The target is a phage protein, or possibly one domain of it.

Target sequence: MSNYSDLFQIIKIRVCQNNDFPTYSLAGTNNYRASQVWYRIGQIFTLECVLAEYRRCCSSDYYLLDNEKALHHLIFQITKWKLEDIRGLSLNDSLFIISDRLKPDYMPAEAAQFLRSLKLPVNHYSVDDFSEADWDPRENSVFL

Starting minibinder sequence: SLRRILRNLSPEGRRLLADKEETKAEYEQAKDAWEAVDEDDEDYEELEAEAVAADIVWDEAMRNYFQYVLAQA

Computed backbone of the complex, before any changes:
Amino acid sequence: MSNYSDLFQIIKIRVCQNNDFPTYSLAGTNNYRASQVWYRIGQIFTLECVLAEYRRCCSSDYYLLDNEKALHHLIFQITKWKLEDIRGLSLNDSLFIISDRLKPDYMPAEAAQFLRSLKLPVNHYSVDDFSEADWDPRENSVFL
Amino acid sequence: SLRRILRNLSPEGRRLLADKEETKAEYEQAKDAWEAVDEDDEDYEELEAEAVAADIVWDEAMRNYFQYVLAQA
Repeated sequence: MSNYSDLFQIIKIRVCQNNDFPTYSLAGTNNYRASQVWYRIGQIFTLECVLAEYRRCCSSDYYLLDNEKALHHLIFQITKWKLEDIRGLSLNDSLFIISDRLKPDYMPAEAAQFLRSLKLPVNHYSVDDFSEADWDPRENSVFL
Repeated sequence: SLRRILRNLSPEGRRLLADKEETKAEYEQAKDAWEAVDEDDEDYEELEAEAVAADIVWDEAMRNYFQYVLAQA
């Protein structure tokens, strides 16, 4: 019973709080910081939906790839690096490594449709300065 | 799990869920009305302000609902 609207909204609230950006400033704002914030929210939402699909495909009855485990497992499949090294990656480095999978094709069709319907603004600016706490898979799992 | 929480909502939980859903619907209506007019329409700025105000109300309702859900988890 996934609720993409609630998931997106709580990610929006969390990203704004973590990065000192008032949520009301996202509406009607044309500045580059608002475009960065929308992009980051979309990035974290996309990550969660991709990992939810990955969990459905790659977990078993005897091992659930919950929370960060899905991300680490995916990175392991790509890199074959030691798990110790994978666990030490920042969120931004992890997103870089899996960038080819951060696409609508790798998330549930309903999630992709929801995201497309939002018509999020184009962003030309880096979001590397955003908080690592923007991704909270434990809290997000409530809506997934 | 969310399923267990939704099955066992207190009266406060039911109120918070209803408020979150109502405010979301009000925001969607305000946003749709704003997006239906051109920037040169005489009502554009008023509709924008209404959508912004509705967004603020929905954000607060969502925060309250989310805190309730986390406390039950």

All structures and binding outcomes here were computed predictions, and none was measured.

## Variant 1: V52→F

V52, on the binder's third helix, only grazed target Y24 and A27. Carrying V52→F, the binder was predicted to bind worse than the starting design, which remained the baseline.

The new ring packed against target A27, and binder K24 and D55 gained polar contacts. The added contacts did not translate into a better design, perhaps because phenylalanine was too bulky for this spot.

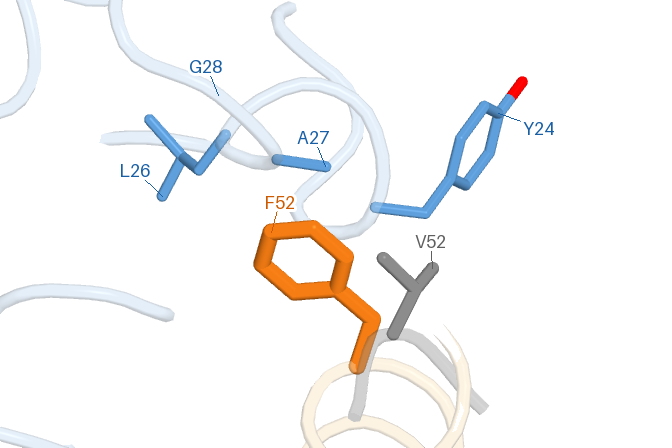
V52→F beside target Y24, L26, A27 and G28, with the old side chain in gray, the new one in orange and target residues in blue. Here and below, any dashes link polar atoms that lie close in one sampled model; only those that persist from model to model count as bonds in the text.

## Variant 2: F66→Y

Further along helix 3, binder F66 rested against target I10, E139 and F143. Applied to this binder, F66→Y was predicted to be detrimental to binding, and it was dropped.

Tyrosine still packed against target I10 and F143 and formed hydrogen bonds with R14 and E139, but binder R63 lost contact with target I13. Making room for the hydroxyl may have cost more than its hydrogen bonds returned.

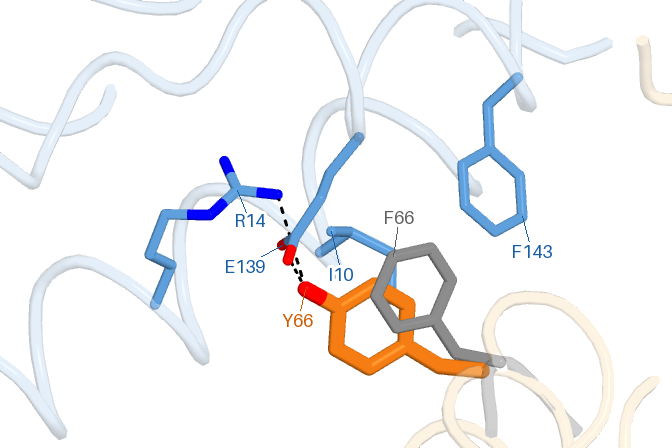
F66→Y among target I10, R14, E139 and F143.

## Variant 3: W58→Y

Binder W58, in the middle of helix 3, lay against target Q9. Introducing W58→Y raised predicted binding, and this variant became the baseline.

Tyrosine packed against the same glutamine, so the contacts did not explain the gain. Possibly the smaller ring fitted more easily while still offering a flat face to the amide.

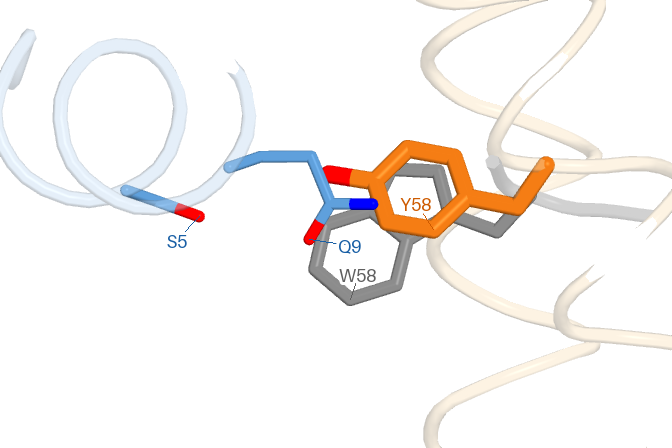
W58→Y near target S5 and Q9.

## Variant 4: D59→S and Y65→R

Both substitutions fell on helix 3. Binder D59 had hydrogen-bonded to target Q9 and T23 and packed against I13 and T23, while binder Y65 had touched target F143. The computed verdict on the pair was much weaker binding, and neither was kept.

The binder could not be placed reliably on the target, so there were no new contacts to read. Serine lacks aspartate's reach and charge, and arginine replaces an aromatic ring with a flexible cation. Either change could have been responsible.

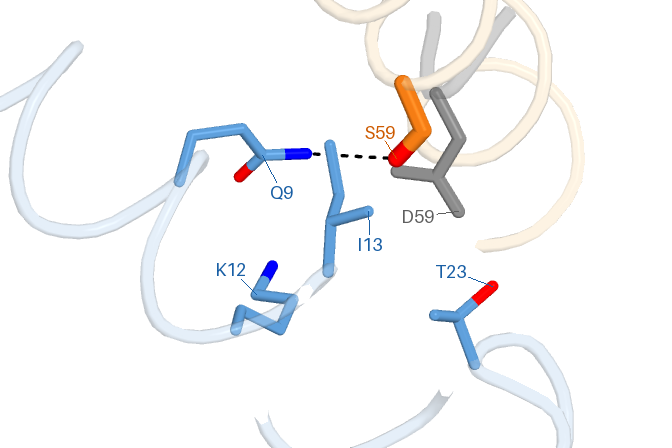
D59→S with target Q9, K12, I13 and T23.

## Variant 5: L6→W

L6, on the binder's first helix, had no consistent contact with the target. With L6→W, the binder was predicted to bind less well than the baseline, so leucine stayed.

Tryptophan reached target M1. Chain ends are often mobile, so this contact may have offered too little to pay for accommodating a large ring.

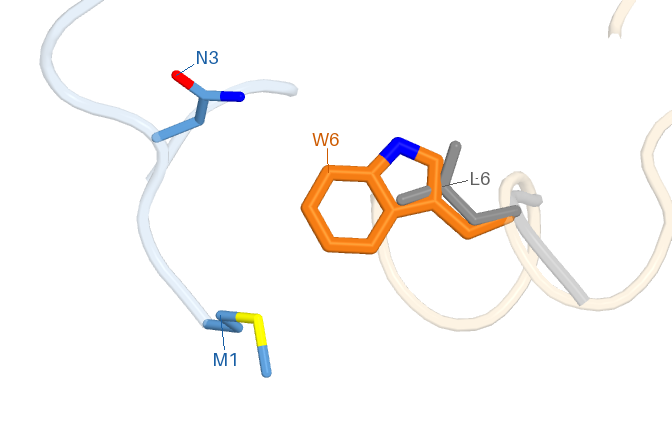
L6→W near target M1 and N3.

## Variant 6: F66→H

Binder F66 still sat against target I10, E139 and F143. In this binder, F66→H was predicted to benefit binding, and it joined W58→Y in the baseline.

Histidine preserved that packing and added a hydrogen bond to the backbone of target E139. Binder M62 also gained contact with target I10, and binder V69 with target F143. A compact ring probably supplied a polar group without the extra length of tyrosine.

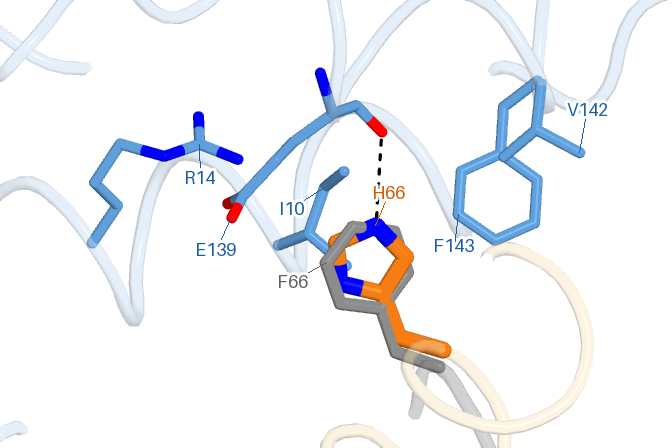
F66→H among target I10, R14, E139, V142 and F143.

## Variant 7: H66→I

Binder H66 combined packing against target I10, E139 and F143 with its hydrogen bond to the E139 backbone. Introducing H66→I sharply lowered predicted binding, and histidine was retained.

Isoleucine touched the same residues but could not form the hydrogen bond. Although binder L2 and K24 gained contacts, binder I56 lost target Y24 and binder D59 lost target T23. The site seemed to need more than hydrophobicity, and a branched side chain may have seated the helix less well than a flat ring.

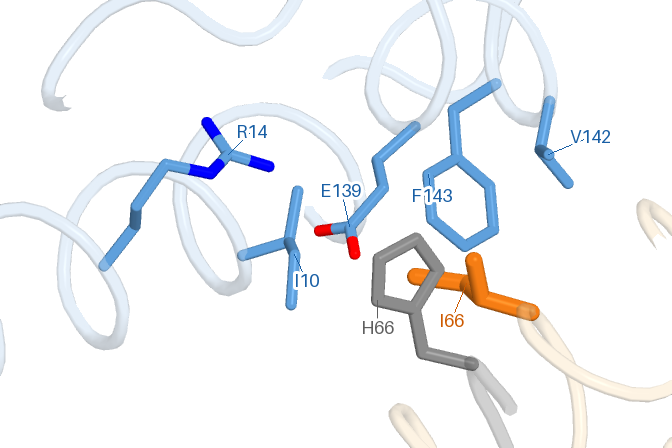
H66→I among target I10, R14, E139, V142 and F143.

## Variant 8: R3→E

Binder R3, on helix 1, made only glancing contact with target M1, and R3→E reversed its charge. The computed verdict was roughly steady binding, and the baseline did not change.

Glutamate formed a hydrogen bond with the backbone of target M1. Tolerance of either charge suggested that this peripheral position contributed little.

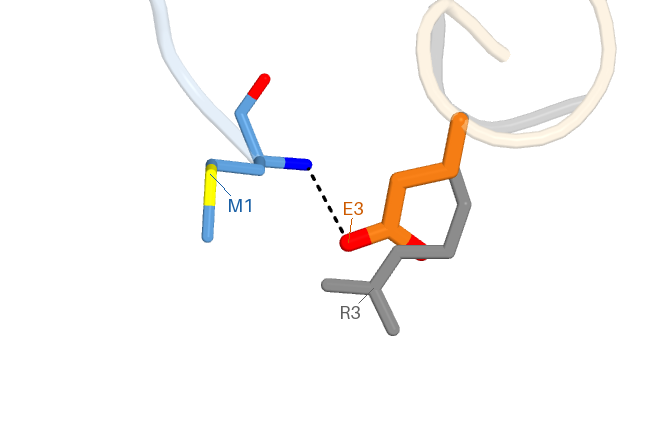
R3→E beside target M1.

## Variant 9: H66→Y

This substitution put a longer ring where binder H66 had contacted target I10, F143 and E139, including the E139 backbone. Carrying H66→Y, the binder was predicted to bind far worse than the baseline, and the variant was discarded.

Tyrosine packed against target I10, I13 and F143 and hydrogen-bonded to E139, but the whole binder shifted. Some new contacts formed, while binder K24, W34 and V52 lost theirs with target S5, A27 and Y24, respectively. As in variant 2, tyrosine appeared too long to fit without disturbing other contacts.

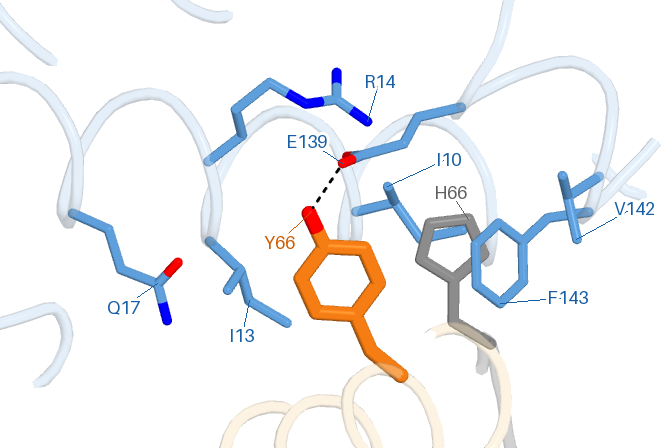
H66→Y with surrounding target residues, including I10, I13, E139 and F143.

## Variant 10: K20→E

On helix 2, binder K20 lay against target D6 and formed a salt bridge with it. Applied to the baseline, K20→E was predicted to be severely detrimental, and it was not adopted.

No dependable arrangement of the complex emerged. The likely cause was electrostatic: attraction to target D6 gave way to repulsion, in a region where binder E21 already carried a negative charge.

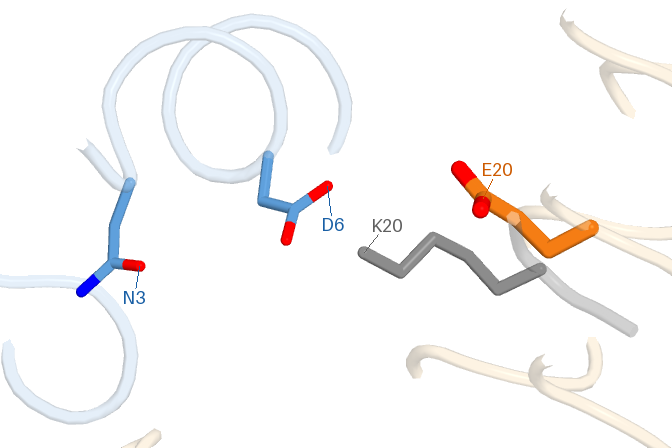
K20→E with target N3 and D6.

## Variant 11: R3→E and Y65→W

Binder R3 had brushed target M1, and binder Y65 had packed against target F143. Introducing R3→E together with Y65→W left predicted binding about the same, and neither was carried forward.

Glutamate touched target M1 and bonded to its backbone. Tryptophan kept the contact with target F143 and added a hydrogen bond to target D6. Since R3→E alone had been neutral, binder position 65 probably tolerated a larger aromatic ring without profiting from it.

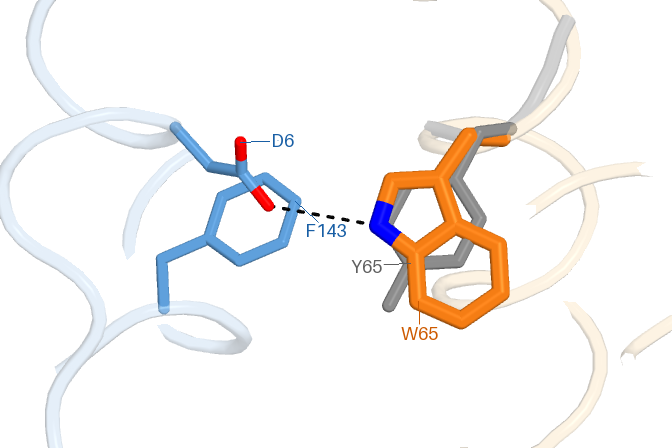
Y65→W near target D6 and F143.

## Variant 12: I5→M and D59→P

Binder I5, on helix 1, scarcely reached target V142, whereas binder D59 hydrogen-bonded to target Q9 and T23 and packed against I13 and T23. The computed verdict on I5→M with D59→P was greatly worsened binding, so the baseline stood.

Methionine found no stable partner, proline retained only the contact with target I13, and the binder moved on the target. Proline was the likelier cause, since it removed the hydrogen bonds and tends to distort helices, but the substitutions were not tested separately.

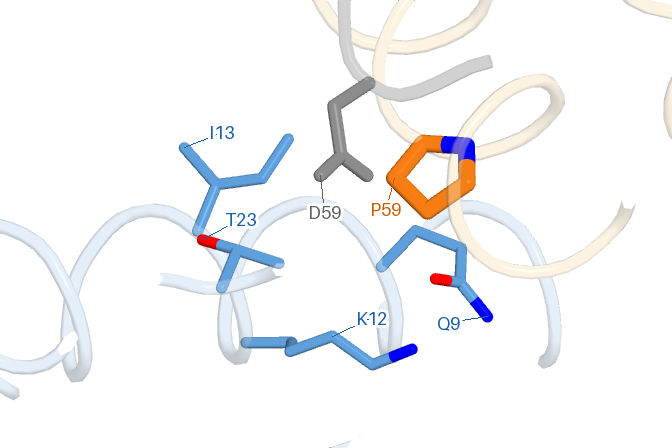
D59→P with target Q9, K12, I13 and T23.

## Variant 13: V57→A and Q72→N

Binder V57 lay in the middle of helix 3 and Q72 near its end, and neither made lasting contact with the target. Carrying V57→A and Q72→N, the binder was predicted to bind better than the baseline, and both were carried forward.

The new residues made no lasting contact either. Binder L70 gained target V142 while binder V69 lost target F143, an exchange also seen in the neutral variant 11. The contacts therefore did not explain the gain, and neither substitution could be credited alone.

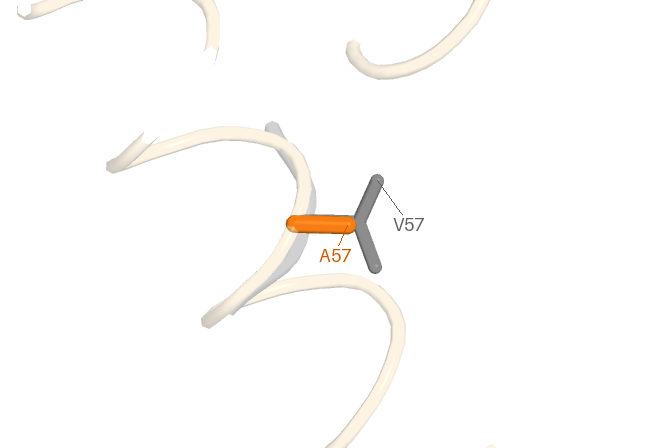
V57→A, with no target residue near enough to be drawn.

## Variant 14: L70→R

Near the end of helix 3, binder L70 rested on target E139 and V142. Applied here, L70→R was predicted to be about neutral for binding, and leucine was kept.

Arginine packed against target E139, formed a salt bridge with it and hydrogen-bonded to the backbone of target R138, but gave up V142. Exposed polar interactions compete with water, so they may only have offset the lost hydrophobic contact.

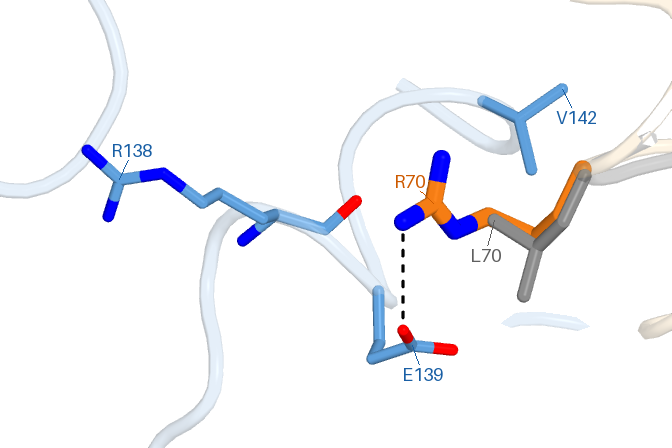
L70→R beside target R138, E139 and V142.

## Variant 15: Y58→I

The ring of binder Y58 lay against target Q9. Introducing Y58→I greatly lowered predicted binding, so tyrosine remained.

Isoleucine hardly reached the glutamine. Tryptophan and tyrosine had both packed against it, which suggested that the position needed the reach and flat surface of an aromatic side chain.

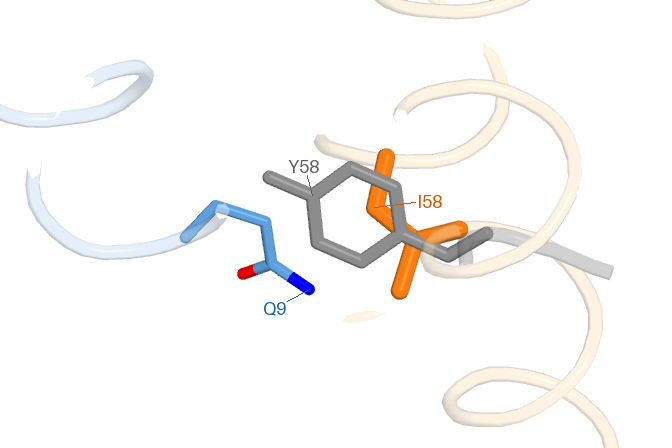
Y58→I beside target Q9.

## Variant 16: K20→N

K20→N placed a shorter, uncharged residue where the binder's lysine had packed against target D6 and formed a salt bridge. The computed verdict was worsened binding, and the substitution was dropped.

Asparagine only skimmed target D6, and binder D55 lost a hydrogen bond to target T23. A new salt bridge from binder K24 to target D6 did not make up the difference. Removing the charge had hurt and reversing it had hurt greatly, consistent with a need for a positive residue here.

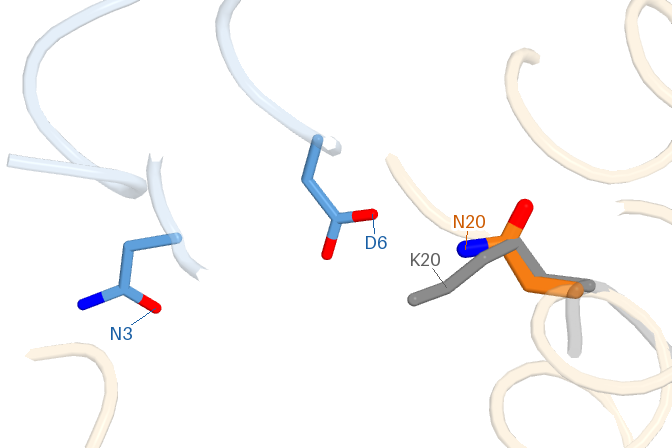
K20→N with target N3 and D6.

## Variant 17: L2→V and Y65→F

Binder L2, on helix 1, and Y65, on helix 3, both packed against target F143. With L2→V and Y65→F, the binder was predicted to bind much worse than the baseline, and neither was retained.

Valine contacted target V142 instead, and phenylalanine kept only a marginal contact with F143. Shortening both side chains probably left that target ring poorly covered, although the share of each substitution was unknown.

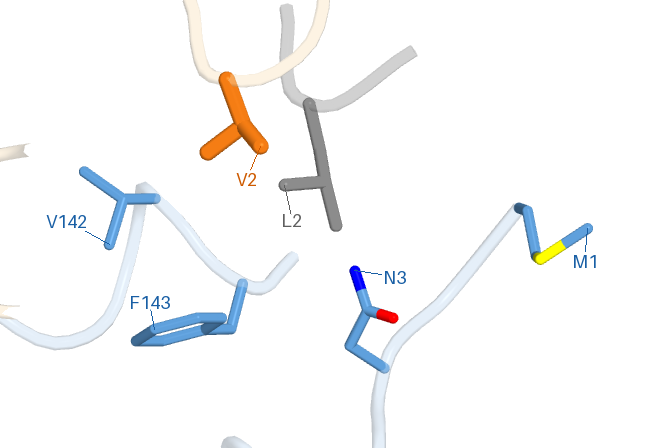
L2→V near target M1, N3, V142 and F143.

## Variant 18: V52→F

V52→F was tried again, now in a baseline where binder V52 packed against target Y24. In this setting it was predicted to be strongly detrimental to binding, and valine stayed.

Phenylalanine also contacted target Y24, but binder D55 lost its packing against target T23 and Y24. As in variant 1, excess bulk was a plausible cause, here perhaps holding the next helical turn away from the target.

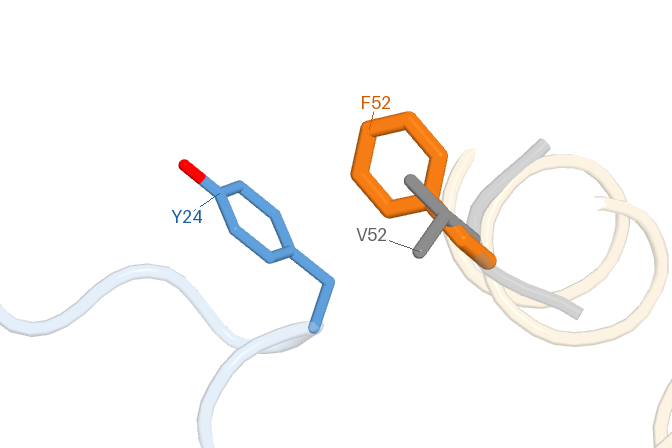
V52→F beside target Y24.

## The final design

The best design was variant 13, which carried V57→A, W58→Y, F66→H and Q72→N. It was predicted to bind far better than the starting design, and its interface was modelled with confidence.

Final sequence: SLRRILRNLSPEGRRLLADKEETKAEYEQAKDAWEAVDEDDEDYEELEAEAVAADIAYDEAMRNYHQYVLANA

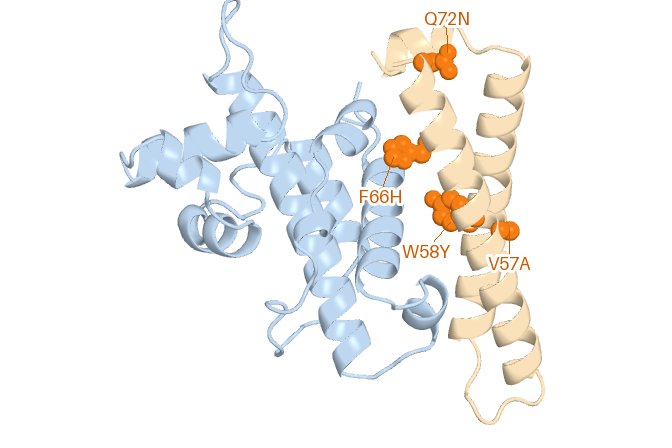
The whole final complex, with the target in pale blue, the binder in pale orange and the side chains that differ from the start as orange spheres.

## What this target wants from a binder

The predictions favored an interface carried mainly by binder helix 3. At its center, M62 lay against target D6, Q9, I10, I13 and F143, while binder D55 and D59 made hydrogen bonds around target T23. M62 and D55 were never varied, and both variants that replaced D59 fared much worse, though each included a second substitution.

Ring size and shape appeared to matter. At binder position 58, tyrosine suited target Q9 better than tryptophan or isoleucine did. At position 66, the predictions favored histidine, which packed against target I10 and F143 and bonded to the E139 backbone, over phenylalanine, tyrosine and isoleucine. They also favored a positive side chain at binder position 20 facing target D6, a small hydrophobic one at 52 beside target Y24, and enough reach at 2 and 65 to cover target F143. Binder A57 and N72 were favored as a pair, for reasons the contacts did not reveal.

The changes to avoid, by these predictions, were removing or reversing the binder's charge at 20, adding large rings at 6 or 52, shortening 2 and 65 together, and replacing the rings at 58 or 66 with isoleucine. Extra polar contacts at binder positions 3, 65 and 70 brought no clear predicted benefit.